An arginine on a β-strand of the target stood out at this site, its charged side chain flanked by hydrophobic neighbours. The target was a CinA C-terminal domain-containing protein from a Planctomycetaceae bacterium, and the binder was a 65-residue minibinder. All structures and changes in binding described here were predicted, not measured.

Target sequence: MSLSQQAEIVARMLRETNTRVVFAESCTAGLASATLATQPGISEFHCGGVNVYRNATKSAYLDIAPETLKQFGAVSSQVTEAMALSVLEKTPEANIAGAITGFLGPGDEASQDGQYFLSFAQHPGELQKRNLVRVKTWACQCRLQGRIQRQQEVAEQVLVTLANTLSRPRDAD

Starting binder: MRRLAEPKIFIFDDLPGEIGKRTVIEITLAEKDGKLLIIITTRIYEKKTGKLVEKSTDTFYIDLN

Structure prediction before any mutation:
Amino acid sequence: MSLSQQAEIVARMLRETNTRVVFAESCTAGLASATLATQPGISEFHCGGVNVYRNATKSAYLDIAPETLKQFGAVSSQVTEAMALSVLEKTPEANIAGAITGFLGPGDEASQDGQYFLSFAQHPGELQKRNLVRVKTWACQCRLQGRIQRQQEVAEQVLVTLANTLSRPRDAD
Amino acid sequence: MRRLAEPKIFIFDDLPGEIGKRTVIEITLAEKDGKLLIIITTRIYEKKTGKLVEKSTDTFYIDLN
């Protein structure tokens, strides 16, 4: 499924669920946000986002502690989760925040080449209760080779995961 | 982060839609910065190979203030 087709699915689901999304992107550099923005009528549901490509930008815009970045590295479940939580907190109208970090390569033969993490943080329930936040983080590996191909793959996975998150019943379980 | 109890581990084989797979769920209760954390780590393995197919962590932050 192409990025464009996935954005169409997500846009329909955001409208159907009356959900507003905000993004914190590192390796995708705004590609997930920009792809979603191509959809007609999306301005009611797209809260925008930030591109925090460098550690300094992650700290300056999203208040990610420098010691957290030093301890875990920028491409980590810990930093990605913190990015999602921070951009959600900074965007009161948003119901859900997505964050993404990764090594697109090509890198050395290090085991981290193609590794990425994505997180979605949200307030459970319809009233956006401020005393409860849920964040889910996935550790993932790129299937494709090539930096451009991987960037598109990862942006697509952000949108796929958002769609899957929106399809789950709020009162389930 | 400070754990509040020993983690609880649940193992399920061949859940519906996950035939041939083992799902390991670990639930941790912790405290951080005045918040209660419920941390649910899910690992799904292919039973024949032992290969990790999926790892995710679902965390609930509950502000106690």
């Amino acid at each position: 499924m192409s990025l464009s087709q996935q954005a169409e699915i997500v846009a329909r689901m955001l409208r159907e669920t009356n959900t507003r999304v905000v993004f914190a992107e590192s390796c995708t550099a705004g590609l997930a946000s920009a792809t979603l923005a191509t959809q007609p009528g999306i301005s009611e549901f797209h809260c925008g986002g930030v591109n925090v490509y460098r550690n300094a930008t992650k700290s300056a815009y999203l208040d990610i502690a420098p010691e957290t970045l030093k301890q875990f590295g920028a491409v980590s479940s810990q930093v990605t989760e913190a990015m999602a939580l921070s951009v959600l907190e900074k965007t009161p109208e948003a119901n859900i925040a997505g964050a993404i970090t990764g090594f697109l390569g090509p890198g050395d033969e290090a085991s981290q080449d193609g590794q990425y993490f994505l997180s979605f943080a949200q307030h459970p329930g319809e009233l956006q209760k401020r005393n409860l936040v849920r964040v889910k983080t996935w550790a993932c590996q790129c299937r494709l080779q090539g930096r451009i191909q991987r960037q598109q793959e990862v942006a697509e996975q952000v949108l796929v995961t958002l769609a899957n998150t929106l399809s789950r019943p709020r009162d389930a379980d | 982060m400070r754990r509040l109890a020993e983690p609880k581990i649940f193992i399920f084989d061949d859940l519906p839609g996950e035939i041939g797979k083992r799902t390991v769920i670990e639930i941790t209760l912790a405290e951080k910065d005045g918040k209660l954390l419920i941390i649910i780590t899910t690992r799904i393995y292919e039973k024949k190979t032992g290969k990790l197919v999926e790892k995710s962590t679902d965390t609930f932050y509950i502000d106690l203030n």

The binder's fourth strand paired with the target strand, its Lys55, Thr57, Thr59, Tyr61 and Asp63 forming backbone hydrogen bonds with Ala139, Thr137, Val135, Val133 and Asn131, respectively. Between them, binder Ser56 lay against target Trp138, Asp58 formed a salt bridge with Arg134 and touched Lys136, Phe60 rested on Leu132 and Arg134, and Ile62 met Leu132. The Tyr61 side chain contacted target Leu85 and Val135 and hydrogen-bonded to Glu81. All mutations below were in the binder.

T59S/F60L likely made the binder much looser than the starting design. No reliable pose emerged, so new contacts could not be assigned. Losing the ring over target Leu132 and Arg134, or the strand-favouring branch of threonine, may have weakened the pairing.

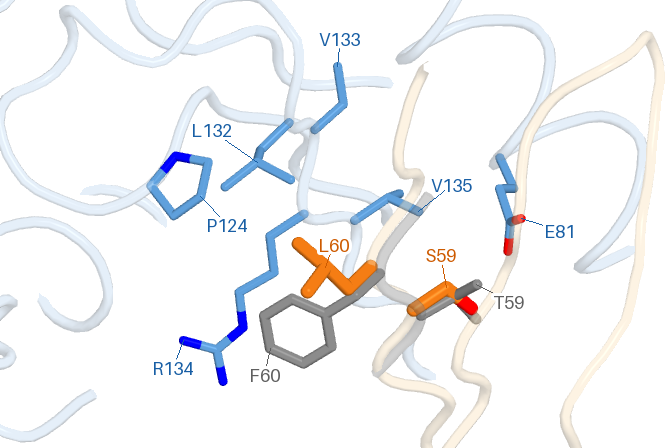
F60L and T59S near target Leu132, Arg134 and Val135, with old side chains gray, new ones orange and target residues blue. Throughout, dashed lines are the polar contacts of just the one model drawn; the text counts only contacts that most of the models share.

After K55E/D58E, predicted affinity was higher, and this mutant became the running best. Glu55 kept the backbone bond to target Ala139, while the longer Glu58 held Arg134 and also reached Arg168. The added salt bridge or the more negative charge could have suited this basic patch.

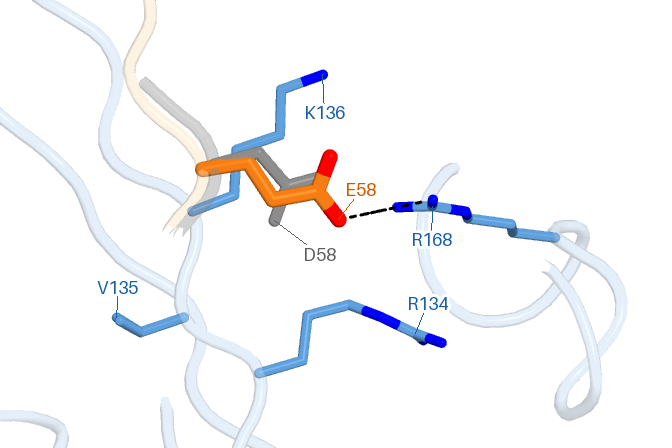
D58E with target Arg134, Lys136 and Arg168.

Checked in silico, E58D/F60L/Y61F looked like a downgrade. Asp58 no longer reached target Arg168, and Phe61, lacking a hydroxyl, lost the hydrogen bond to Glu81, although it gained contact with Val133. Leu60 still touched Leu132 and Arg134. The cost could not be assigned to one mutation.

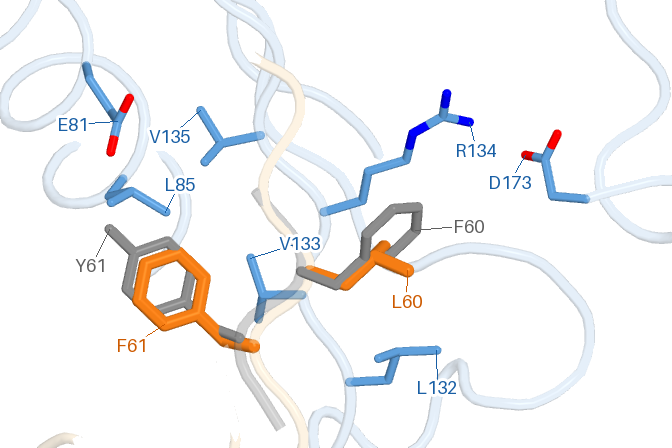
Y61F and F60L with target Glu81, Leu85, Leu132 and Arg134.

E58K/T59V/F60L was predicted to bind more loosely than the running best. The binder adopted a different pose, with none of the mutated residues in lasting contact with the target. Lysine in place of an acid facing target Arg134, Lys136 and Arg168 was plausibly repelled.

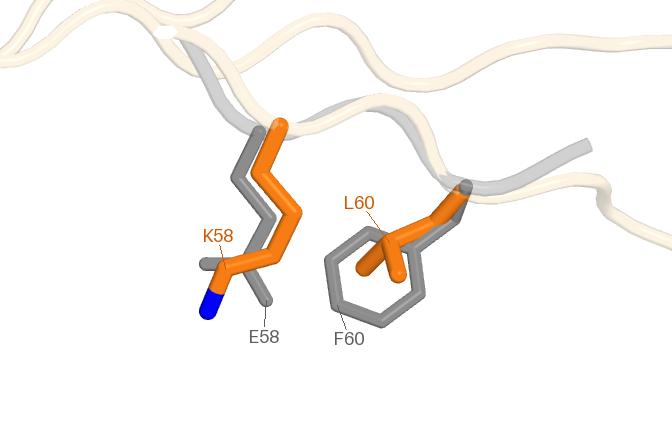
E58K and F60L, with the old binder laid onto the new pose and no target residue near enough to draw.

With E58S/F60L/I62D, computed affinity fell sharply, and the complex could not be modelled with confidence. Serine could not replace the salt bridges of Glu58, and aspartate put a charge where Ile62 had met hydrophobic target Leu132. Either might have compounded the loss of the Phe60 ring.

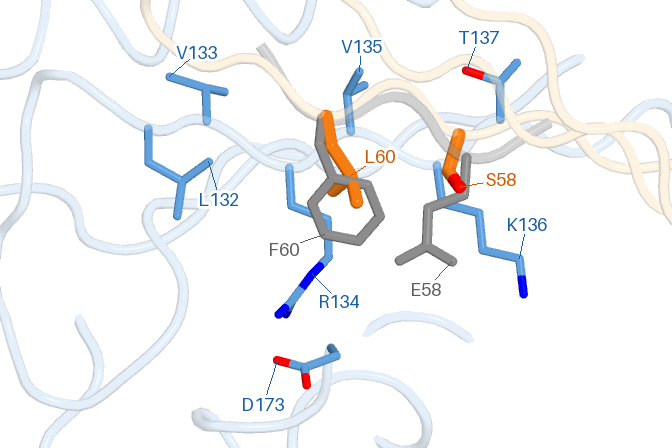
E58S and F60L, laid onto the earlier design's pose, with target Leu132, Arg134 and Lys136.

S56I/Y61L/D63N came out of the calculation as a downgrade. Ile56 added contact with target Lys136, Thr59 gained contact with Val135, and Asn63 preserved the interactions with Asn131. However, Leu61 lost Glu81 and Val135, and Glu58 lost its bridge to Arg168. These losses apparently outweighed the gains.

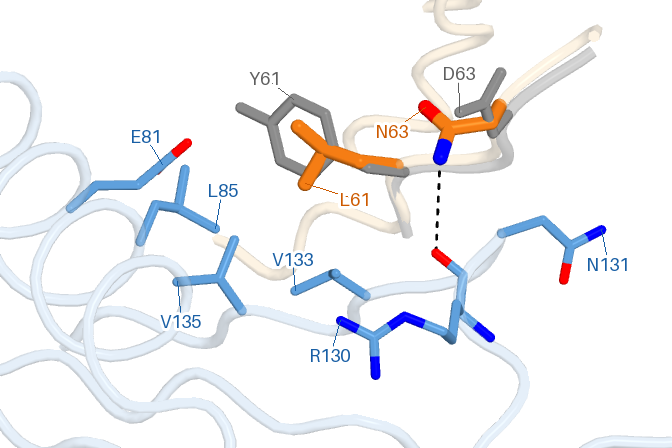
Y61L and D63N with target Glu81, Leu85, Asn131 and Val135.

E58Q/Y61F/I62M likely loosened binding greatly, and yielded no dependable pose. Glutamine kept the length of Glu58 without its charge, which suggested that shape alone was insufficient opposite target Arg134. The Tyr61 hydroxyl and the branched Ile62 were removed at the same time, however.

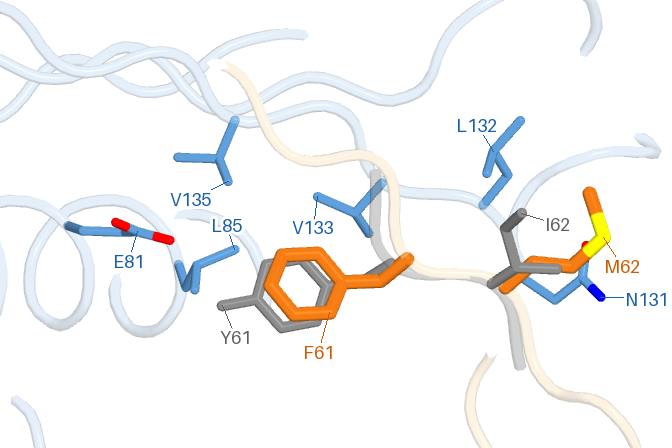
Y61F and I62M with target Glu81, Leu85 and Leu132.

After E54F/T57S/E58D, modelled affinity rose, and all three mutations were carried forward. Glu54 had made no stable contact, whereas Phe54 lay against target Trp138, a plausible source of the gain. Ser57 retained the backbone bond to Thr137. Asp58 kept Arg134 but gave up Arg168, so that bridge was evidently dispensable here.

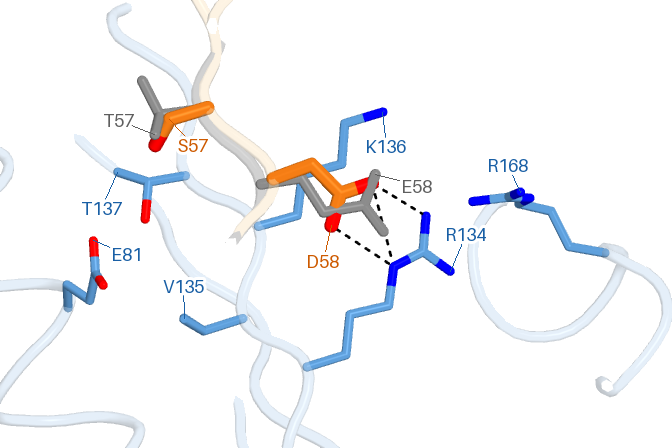
E58D and T57S with target Arg134, Thr137 and Arg168.

In silico, R2K/K8I/D63N looked like a wash, and the running best was retained. Binder positions 2, in a loop, and 8, in the first strand, stayed clear of the target. Asn63 met target Asn131 as aspartate had, consistent with a backbone bond that needed no charge.

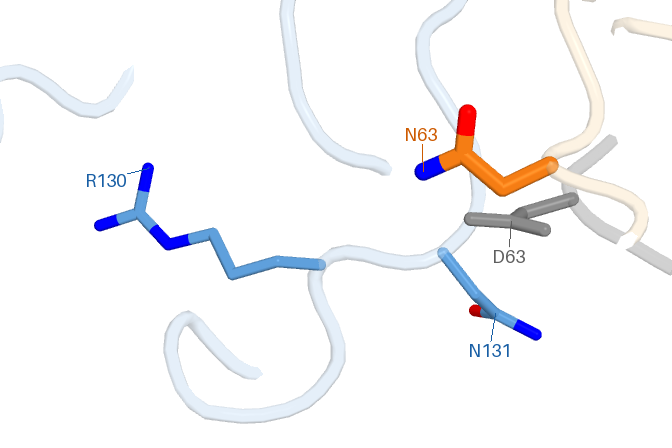
D63N with target Arg130 and Asn131.

G17E/E18F/D63N likely left the binder neither tighter nor looser, and was not kept. Both loop positions remained off the interface, so the new phenylalanine found no partner on the target. Asn63 again preserved the contacts with target Asn131.

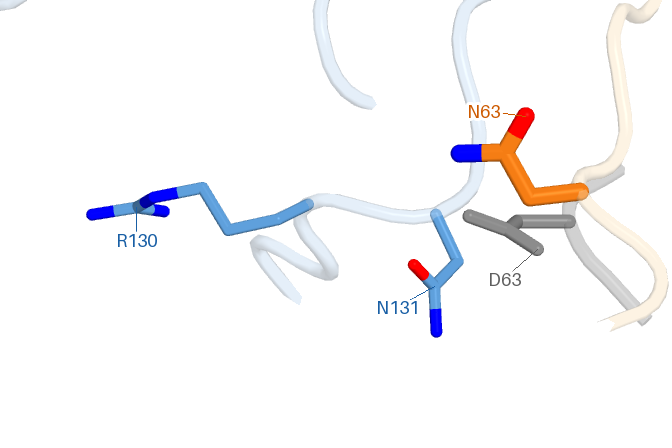
D63N beside target Asn131 and Arg130.

Following E55S/F60M/D63R, predicted affinity was lower. Ser55 and Arg63 kept their backbone bonds, but flexible Met60 left target Leu132 and touched Pro124 while remaining on Arg134. Poorer coverage of Leu132 may have been responsible, as may the more positive charge near a basic target strand.

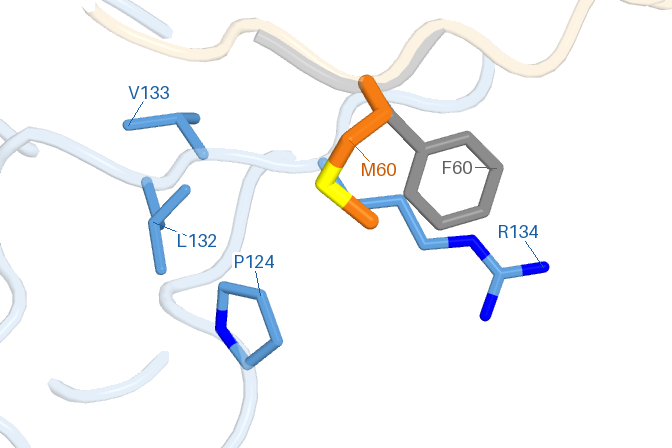
F60M with target Pro124, Leu132 and Arg134.

Tested computationally, S57E/Y61D/N65Y looked like a major downgrade and gave no trustworthy pose. Tyr61 had covered target Leu85, Val133 and Val135 and bonded to Glu81; aspartate offered little hydrophobic surface and would probably repel that glutamate. The effects of Glu57, at a strand-pairing position, and Tyr65, at the previously unengaged terminus, were unresolved.

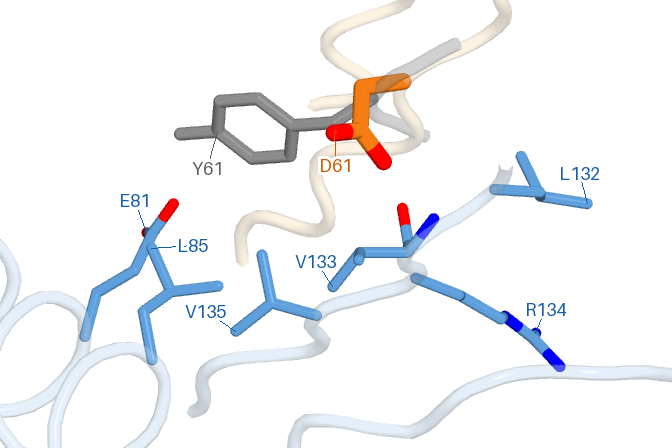
Y61D, laid onto the earlier design's pose, with target Glu81, Leu85, Val133 and Val135.

F54R/F60I/I62V was expected to make the binder far looser. Arg54 lost the contact with target Trp138, and Ile60 touched Arg134 but not Leu132, although Val62 still reached that leucine. Removing both aromatic rings probably stripped away much of the hydrophobic interface.

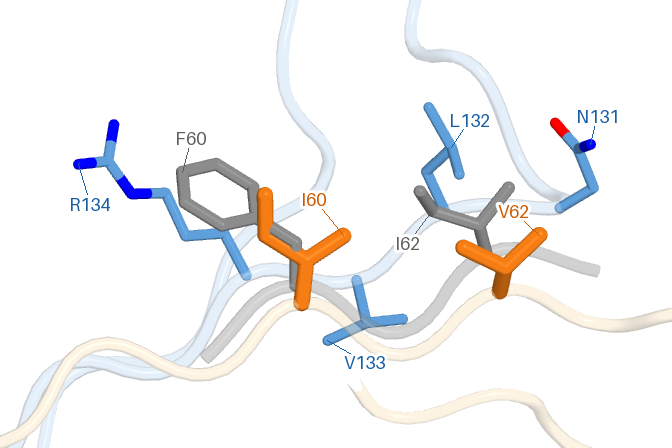
F60I and I62V with target Leu132 and Arg134.

After E55F/D58E/I62H, computed affinity dropped. Phe55 added contact with target Ala139 and His62 stayed on Leu132, but Phe60 lost its contact with that leucine. Glu58 held Arg134, this time approaching the like-charged Asp173 without bridging to Arg168. The longer acid thus appeared to offer no consistent advantage.

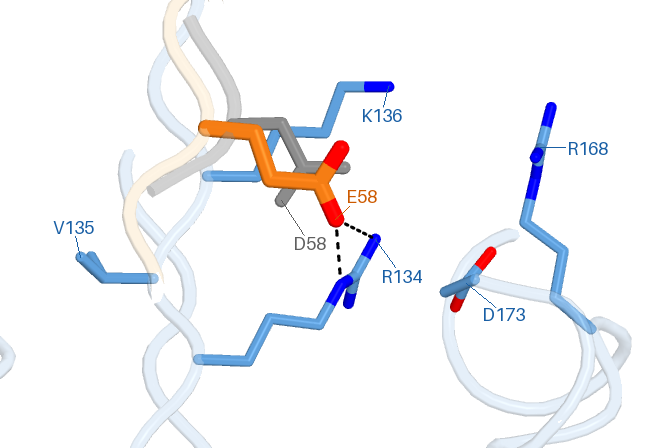
D58E with target Arg134, Arg168 and Asp173.

Modelled in silico, I9K/I19P/T49D looked like an upgrade and became the running best. None of these residues, in the binder's first strand and loops, contacted the target before or after. Phe54 nevertheless moved from target Trp138 onto Ser77, Phe117 and Ala139. That placement may have helped, but the contacts did not explain how the mutations produced it.

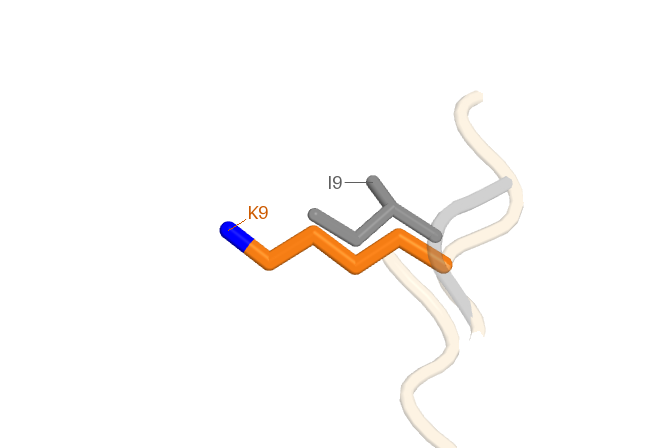
I9K, with the old binder laid onto the new pose and no target residue close enough to show.

E55N/S57A/D58G likely made the binder much looser than the running best. Asn55 and Ala57 kept their backbone bonds, but Gly58 lost the salt bridge to target Arg134 and only grazed Val135 and Lys136. Phe60 gained contact with Asp173, and Tyr61 recovered a Glu81 hydrogen bond that had lapsed, without compensating. Glycine probably cost both charge pairing and strand rigidity.

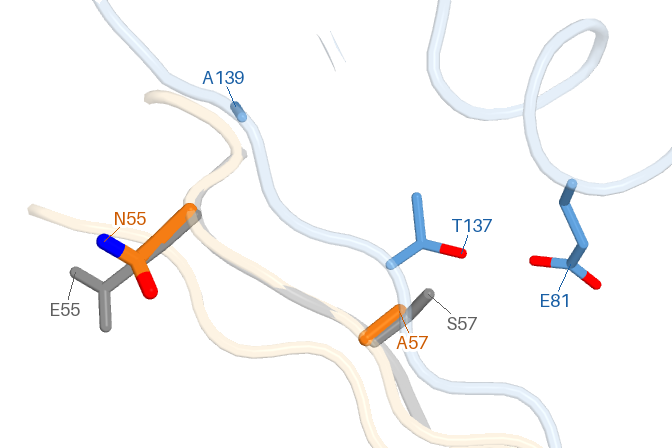
S57A and E55N with target Glu81, Thr137 and Ala139.

The best design overall carried I9K/I19P/T49D/E54F/K55E/T57S, with position 58 back at aspartate. It was predicted to bind far better than the start, through a confidently modelled interface.

Final binder: MRRLAEPKKFIFDDLPGEPGKRTVIEITLAEKDGKLLIIITTRIYEKKDGKLVFESSDTFYIDLN

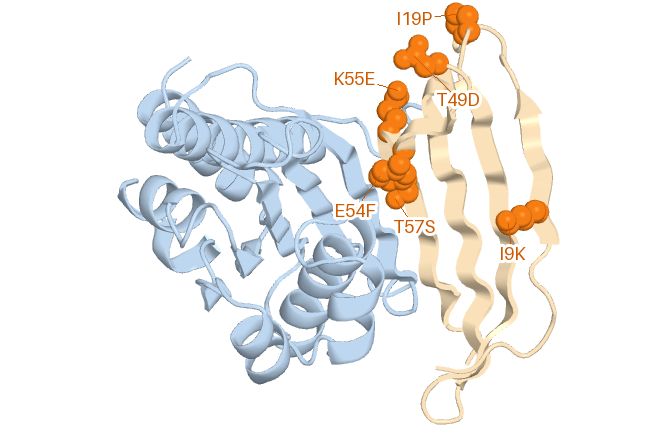
The final complex, with the target pale blue, the binder pale orange and side chains that differ from the start as orange spheres.

The predictions favoured a binder strand paired with target Asn131 to Ala139 through the backbone of positions 55, 57, 59, 61 and 63, with Ser56 against target Trp138. Position 58 called for an acid opposite target Arg134, either aspartate or glutamate. Aromatic side chains were favoured around it: Phe54 against target Ser77, Phe117 and Ala139, Phe60 over Leu132 and Arg134, and Tyr61 on Leu85 and Val135. Position 63 accepted aspartate or asparagine.

The predictions argued against a neutral or positive residue at 58, arginine at 54, and replacing Phe60, Tyr61 or Ile62, although Ile62 was not among the final contacts. Every mutant with such a change fared worse, but because mutations were always combined, these preferences remained inferences.